User: The target is 4a-hydroxytetrahydrobiopterin dehydratase from Pseudomonadota.

Target sequence: MADLPPEGWQLQQKPLMLTRRFNFPGYAQTRKFLDDLAVLSERDGCYPDLNFGKTHVSVTIAAAGAELSAAESDFAAAANQLAGKIE

Starting nanobody, numbered sequentially along the chain: QVQLQESGGGLVQAGGSLRLSCATSTHISSFKFMAWFRQAPGKEREFVAVLNVEEDVGDYANSVKNRFTISRDNAKNTVYLQMNSLKPEDTAVYYCAAGNNLLLLTRGGKADNWGQGTQVTVSS

Structure prediction before any mutation:
């Protein structure tokens, strides 16, 4: 069975969505992550709900259909990779 | 329909300061984000600053970072743009905007509501 929620993401039902809060040491890292997510969003045509503070970004990916798509799961996994590169 | 009204524009010499105001017809917490954009003659409208209303945290275009500050006054339902160290290239019509999706607003230029604009002219 494919692991549909990528590591660290919460899979919610009704409505169907993936959510994760990313925490950072300071605003410089938080801003970098926001910039990297913007590039990913433009590349993939996926625009999740984002909320941000000085040290966090909360990401919500809502399913477009009745099931989470591979593209939605791939976006979540790519976001993890982006966050992992930020020091 | 929410209405946004900008004020505070004008003519200022390079190196000077202005504070723009954006009054909203509803509580500013009706939106997740309030933003400022600007459009210079012959150019496309560009992002300037965004405020996360709940967190009271701003983020900025690189061209204005450390010179401009976005802020708010909840009691007056007003968002401000403090513009310091103004340069002639800051000359533009400045627009207030409101929205609920950060990236559609800041990168896509897609807002739920727009103001009418206020002219800022920075002379040499």
């Amino acid at each position: 069975m494919a692991d549909l929620p990528p590591e660290g993401w919460q899979l919610q039902q009704k409505p169907l969505m993936l959510t994760r809060r990313f925490n950072f040491p300071g605003y410089a890292q938080t801003r970098k992550f926001l910039d990297d997510l913007a590039v990913l969003s433009e590349r993939d045509g996926c625009y999740p709900d984002l909320n941000f503070g000085k040290t966090h970004v909360s990401v919500t990916i809502a399913a477009a259909g009745a099931e989470l798509s591979a593209a939605e799961s791939d976006f979540a996994a790519a976001a993890n990779q982006l966050a992992g590169k930020i020091e | 329909q929410v209405q946004l009204q900008e004020s505070g524009g004008g003519l200022v010499q390079a190196g000077g300061s202005l504070r723009l105001s954006c009054a909203t017809s509803t509580h500013i917490s009706s939106f997740k984000f309030m933003a400022w954009f600007r459009q210079a003659p012959g150019k496309e409208r560009e992002f300037v600053a965004v405020l996360n209303v709940e967190e009271d945290v701003g983020d900025y275009a690189n061209s204005v970072k450390n010179r401009f500050t976005i802020s708010r006054d909840n009691a007056k339902n007003t968002v401000y743009l403090q513009m310091n160290s103004l340069k002639p290239e800051d000359t533009a019509v400045y627009y207030c905007a409101a929205g609920n999706n950060l990236l559609l607003l800041t990168r896509g230029g897609k807002a739920d509501n727009w103001g009418q604009g206020t002219q800022v002219t920075v002379s040499s």

Model: All structures and binding outcomes discussed here come from computation, not from measurement.

User: The first candidate is L104F, in the binder's CDR3, where the leucine rests against the target's Y47. What happens?

Model: Predicted affinity is far lower, and no reliable binding pose emerges. The phenyl ring may be too bulky for the space beside Y47. The starting design remains the baseline.

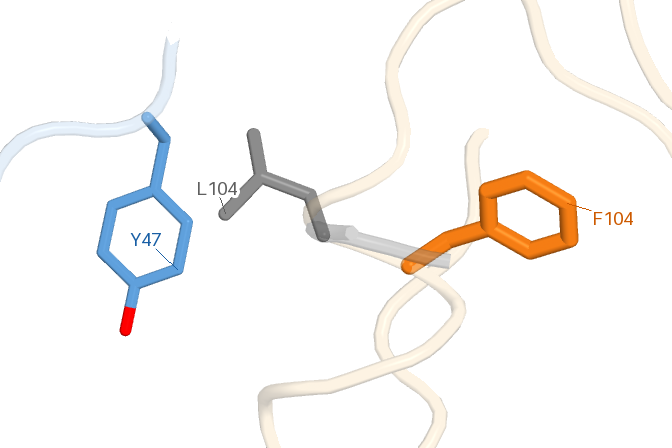
L104F is laid onto the earlier pose near Y47, with the old side chain gray, the new one orange and the target blue. Each close-up shows one of several predicted models, with close polar atoms joined by dashes; a bond that most other predictions lack is treated as absent in the text.

User: What about V57I, G58L and L104D together? In CDR2, V57 touches the target's F52, G53 and K54, and the backbone of G58 hydrogen-bonds to its Y27. L104 meets Y47.

Model: This candidate is predicted to bind much more weakly, and its placement is uncertain. Crowding in CDR2 or a charge against Y47 could be responsible, but the changes cannot be separated.

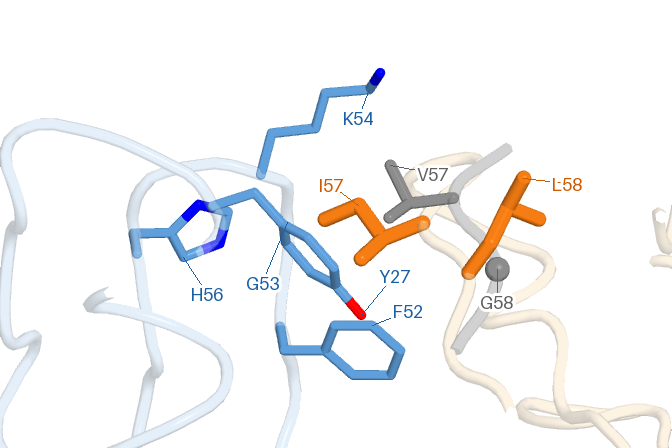
V57I and G58L are overlaid on the earlier pose, with target residues Y27, F52, G53, K54 and H56.

User: How does L103F fare? This CDR3 leucine lies against the target's A38, Y47 and L50.

Model: Predicted affinity is much higher. F103 keeps those contacts and reaches the target's L34 and L37, while the binder's K32 gains a hydrogen bond to the backbone of L50. The larger ring probably fills this hydrophobic patch more fully. L103F joins the baseline.

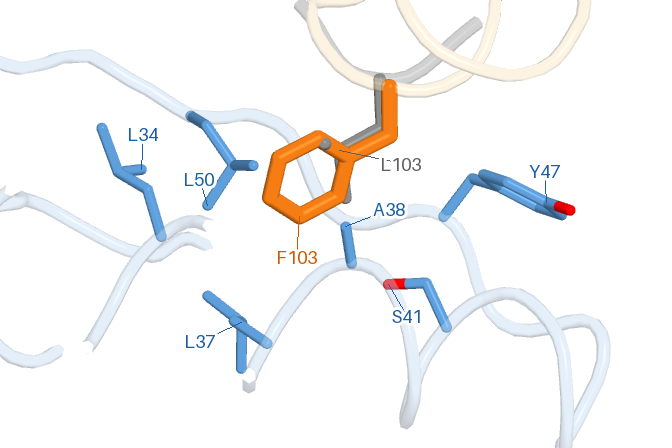
L103F is shown among target residues L34, L37, A38, S41, Y47 and L50.

User: Take F33M, L104R and R107M. F33, in CDR1, contacts the target's F52, and L104 its Y47. In the current baseline, CDR3's R107 touches the target's A38 and forms a salt bridge with E42.

Model: The combination is predicted to bind far more weakly, with no trustworthy pose. It removes an aromatic contact and a salt bridge and puts a charge beside Y47, so no single change can be blamed.

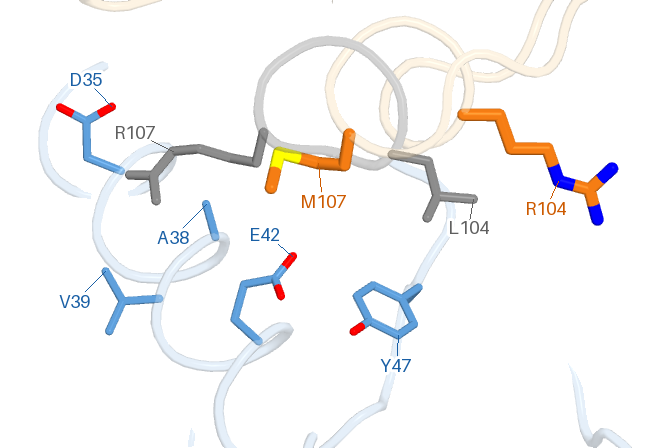
R107M and L104R appear with target residues D35, A38, V39, E42 and Y47.

User: And N52Y? The binder's N52, in CDR2, hydrogen-bonds to the target's N51 and to the backbone of F52, and also rests against F52.

Model: Predicted affinity falls sharply, and the model cannot place the binder with confidence. Tyrosine is probably too large to make those short-range bonds to the target's strand.

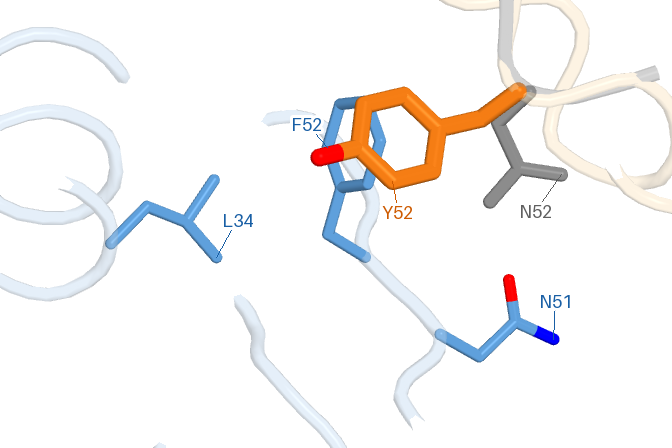
N52Y is laid onto the earlier pose beside target residues L34, N51 and F52.

User: Consider G58D, F103N and L104F. G58 bonds through its backbone to the target's Y27, F103 covers L34, L37, A38, Y47 and L50, and L104 touches Y47.

Model: Much weaker binding is predicted, without a dependable pose. L104F was unfavorable alone, and a polar asparagine seems ill suited to the hydrophobic patch, but each change's share is unknown.

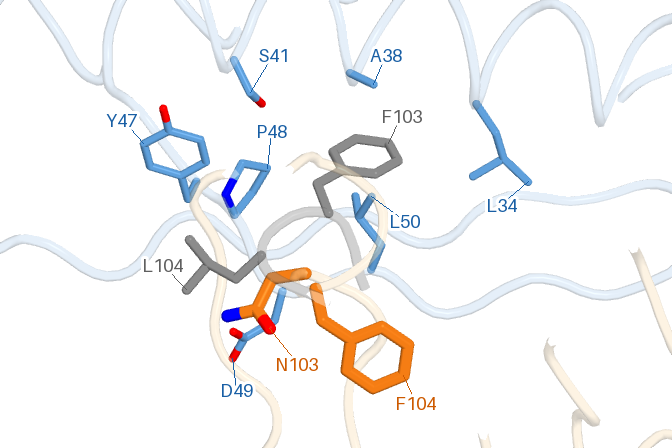
F103N and L104F are drawn with target residues L34, A38, S41, Y47, P48, D49 and L50.

User: What does N101S do? This CDR3 asparagine hydrogen-bonds to the target's backbone at Y47 and P48.

Model: It leaves predicted affinity far lower and the pose unresolved. Serine can also form hydrogen bonds, but it may be too short to reach that loop as the amide does.

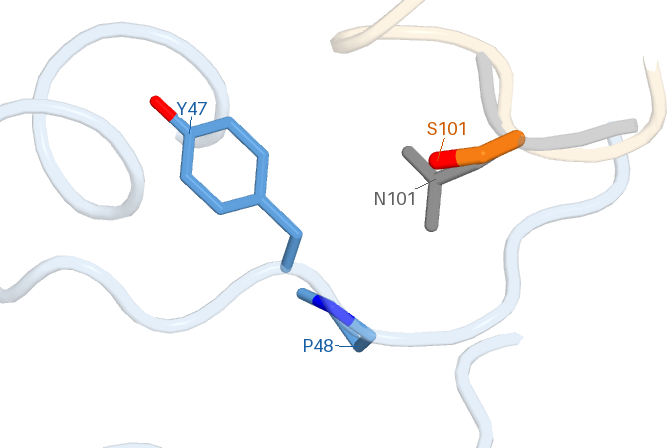
N101S is shown next to the target's Y47 and P48.

User: Suppose E55Y is paired with R107V. CDR2's E55 only grazes the target's N51, F52 and H56, while R107 touches A38 and forms the salt bridge with E42.

Model: The pair is predicted to bind more weakly. Y55 settles against the target's N51, F52, G53 and H56, and V107 still touches A38 and E42, without the salt bridge. The binder's K65 gains contact with the target's R31, and F103 with S41. However, the binder's D59 loses its hydrogen bond to Y27, and its Y60 and N62 lose theirs to R31. These losses may outweigh the added packing, and the baseline stays.

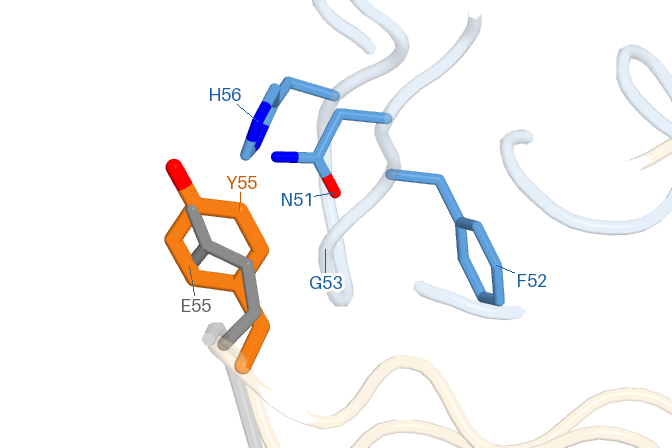
E55Y appears with target residues N51, F52, G53 and H56.

User: How about N52T, V57S and L104Y? N52 bonds to the target's N51 and F52, V57 lies along F52, G53 and K54, and L104 meets Y47.

Model: Predicted affinity is much lower, and no convincing complex forms in the model. Another ring at 104 may repeat the effect of L104F, though threonine's branching or the loss of valine's nonpolar surface could also matter.

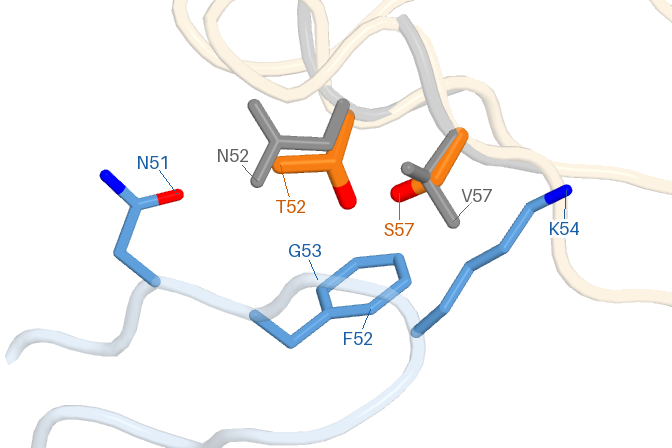
N52T and V57S are overlaid on the earlier pose near target residues N51, F52, G53 and K54.

User: N52Q keeps the amide that bonds to the target's N51 and F52 backbone, but lengthens the side chain. What is the result?

Model: This candidate is predicted to bind far more weakly, with its pose in doubt. The extra methylene probably pushes the amide out of position. Together with N52Y, this suggests there is little spare room here.

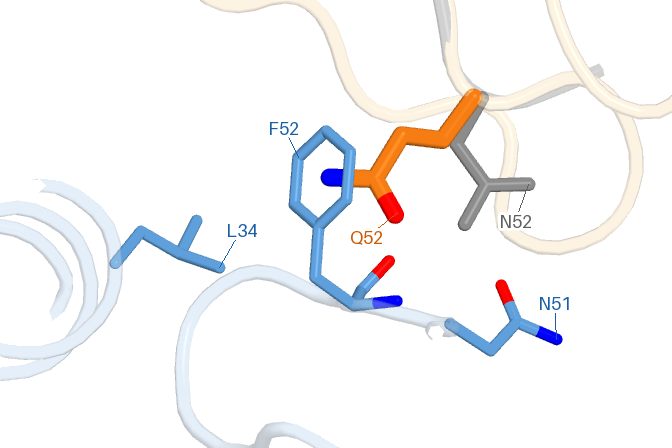
N52Q is laid onto the earlier pose with target residues L34, N51 and F52.

User: What of E54N with N101L? CDR2's E54 hydrogen-bonds to the target's N51, and N101 to the backbone of Y47 and P48.

Model: Predicted affinity drops steeply, and no pose is credible. Leucine's side chain cannot hydrogen-bond, which fits the idea that position 101 needs its amide, but E54N may contribute too.

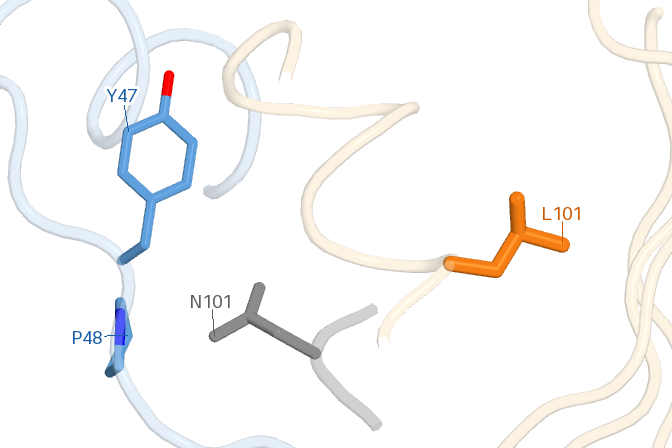
N101L is overlaid on the earlier pose beside the target's Y47 and P48.

User: R107E reverses the charge of the arginine that touches the target's A38 and pairs with E42. How does it do?

Model: It is predicted to bind much more weakly. E107 still contacts A38 and E42, but the salt bridge is gone. This face of the target's helix carries both D35 and E42, so it probably repels another carboxylate.

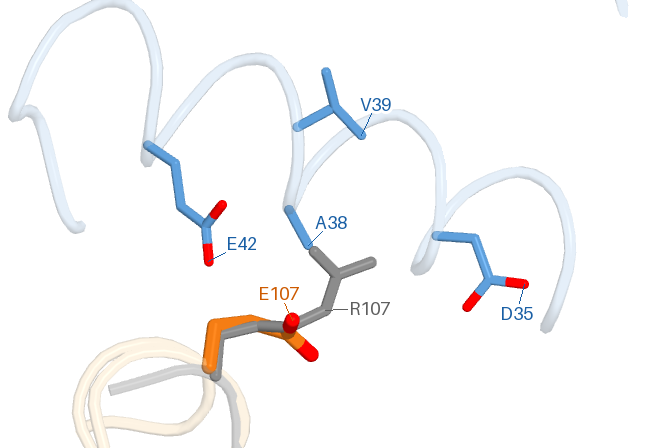
R107E is shown with target residues D35, A38, V39 and E42.

User: F103Y adds a hydroxyl to the ring that sits among the target's L34, L37, A38, Y47 and L50. What follows?

Model: Far lower affinity is predicted, and the binder finds no reliable placement. The hydroxyl may crowd the patch, or end up buried without a hydrogen-bond partner.

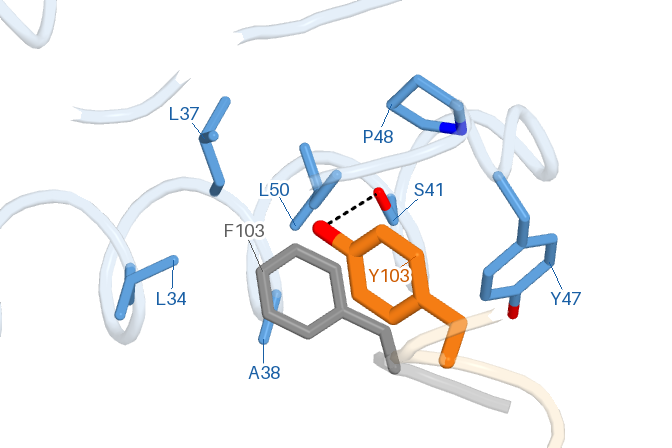
F103Y is drawn among target residues L34, L37, A38, S41, Y47, P48 and L50.

User: Now take E55Y, F103L and R107V. E55 brushes the target's N51, F52 and H56, F103 fills the patch from L34 to L50, and R107 touches A38 and pairs with E42.

Model: This candidate is predicted to bind more tightly, and all three changes enter the baseline. Y55 lies against the target's F52, G53 and H56. L103 touches A38, S41, Y47 and L50, and V107 meets A38, E42 and Y47. The binder's V57 gains contact with Y27, while its K32, D59 and N62 lose hydrogen bonds to L50, Y27 and R31, respectively.

E55Y and R107V lowered predicted affinity when position 103 was phenylalanine, so the preferred residue there depends on the rest of the binder. The smaller leucine may let V107 close in on Y47.

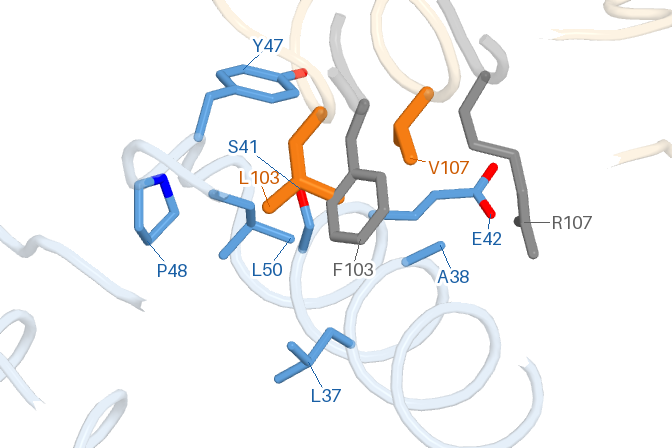
F103L and R107V appear with target residues L37, A38, S41, E42, Y47, P48 and L50.

User: What happens with Y55I? The tyrosine currently rests on the target's F52, G53 and H56.

Model: Predicted affinity is far lower. I55 reaches only G53, and the binder's V57 loses its own contact with G53. Hydrophobicity alone seems insufficient here, and the broad, flat ring probably spans this surface better.

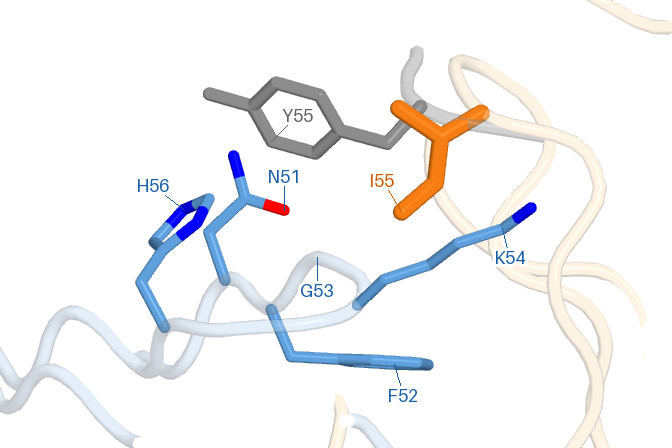
Y55I is shown with target residues N51, F52, G53, K54 and H56.

User: And K32P, Y55G and V57A? CDR1's K32 now forms a salt bridge with the target's D49. Y55 covers F52, G53 and H56, and V57 touches Y27, F52, G53 and K54.

Model: Together they are predicted to bind much more weakly. Neither P32 nor G55 holds a lasting contact with the target, and A57 keeps only F52 and G53. The binder's L103 picks up P48, which apparently cannot offset the lost salt bridge and packing. The individual effects are unresolved.

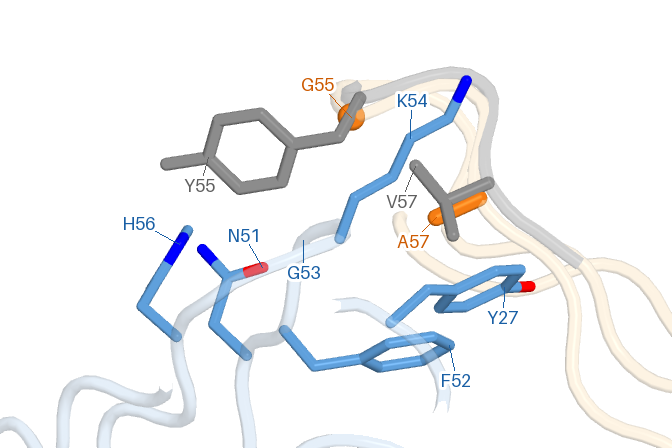
V57A and Y55G are drawn with target residues Y27, N51, F52, G53, K54 and H56.

User: How do N52S and L104V fare together? N52 hydrogen-bonds to the target's N51 and F52 backbone and leans on F52, while L104 contacts Y47.

Model: Predicted affinity is higher, and both changes pass into the baseline. S52 preserves the asparagine's hydrogen bonds and its contact with F52, and V104 still touches Y47. The binder's F33 gains contact with the target's N51, and L103 with P48. Smaller side chains may let the loops sit closer, though neither change can take the credit alone.

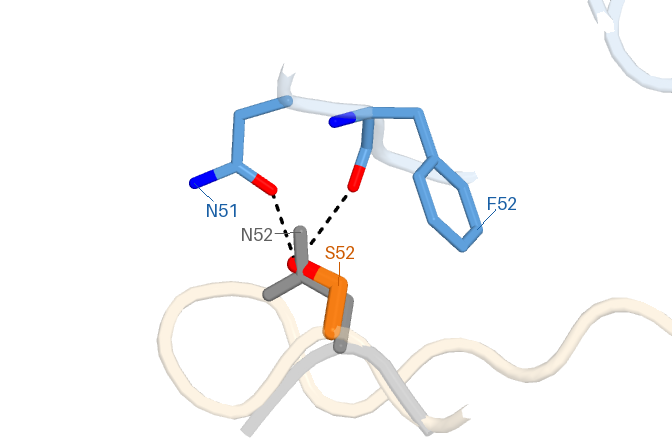
N52S is shown beside the target's N51 and F52.

User: Which design is best overall?

Model: It is that last candidate, which differs from the start by N52S, E55Y, L104V and R107V, with leucine restored at 103. It is predicted to bind far more tightly than the starting nanobody, and its interface is modelled with confidence.

Final sequence: QVQLQESGGGLVQAGGSLRLSCATSTHISSFKFMAWFRQAPGKEREFVAVLSVEYDVGDYANSVKNRFTISRDNAKNTVYLQMNSLKPEDTAVYYCAAGNNLLVLTVGGKADNWGQGTQVTVSS

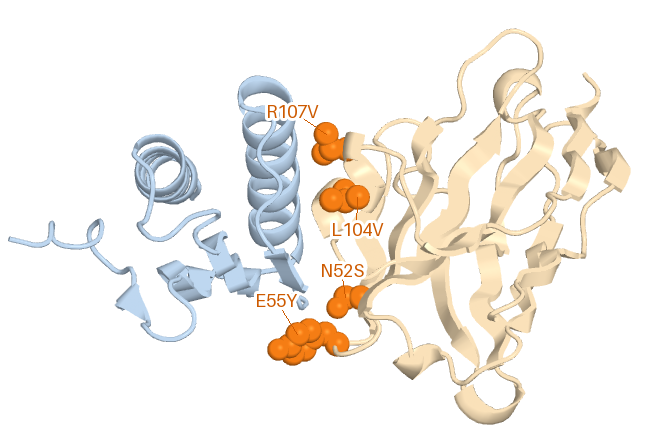
The whole final complex shows the target in pale blue and the binder in pale orange, with side chains that differ from the start as orange spheres.

User: What does this target want from a binder?

Model: The predictions favor close packing on two areas, supported by short hydrogen bonds. Around the target's F52, they favor a small polar residue at binder position 52, serine or asparagine, and a tyrosine at 55 that extends to H56. The binder's F33, V57 and L102 also contact F52, while K32 pairs with D49, E54 bonds to N51 and G58 to Y27, although none of these was changed alone.

Around the target's A38, Y47 and L50, the predictions favor asparagine at binder position 101 to bond to the loop backbone, and leucine or valine at 104. Position 103 needs a nonpolar side chain: phenylalanine alongside E55 and R107, but leucine alongside Y55 and V107.

They argue against longer side chains at 52, a ring at 104, a polar group at 103, isoleucine in place of Y55, and a negative charge at 107 facing the target's D35 and E42.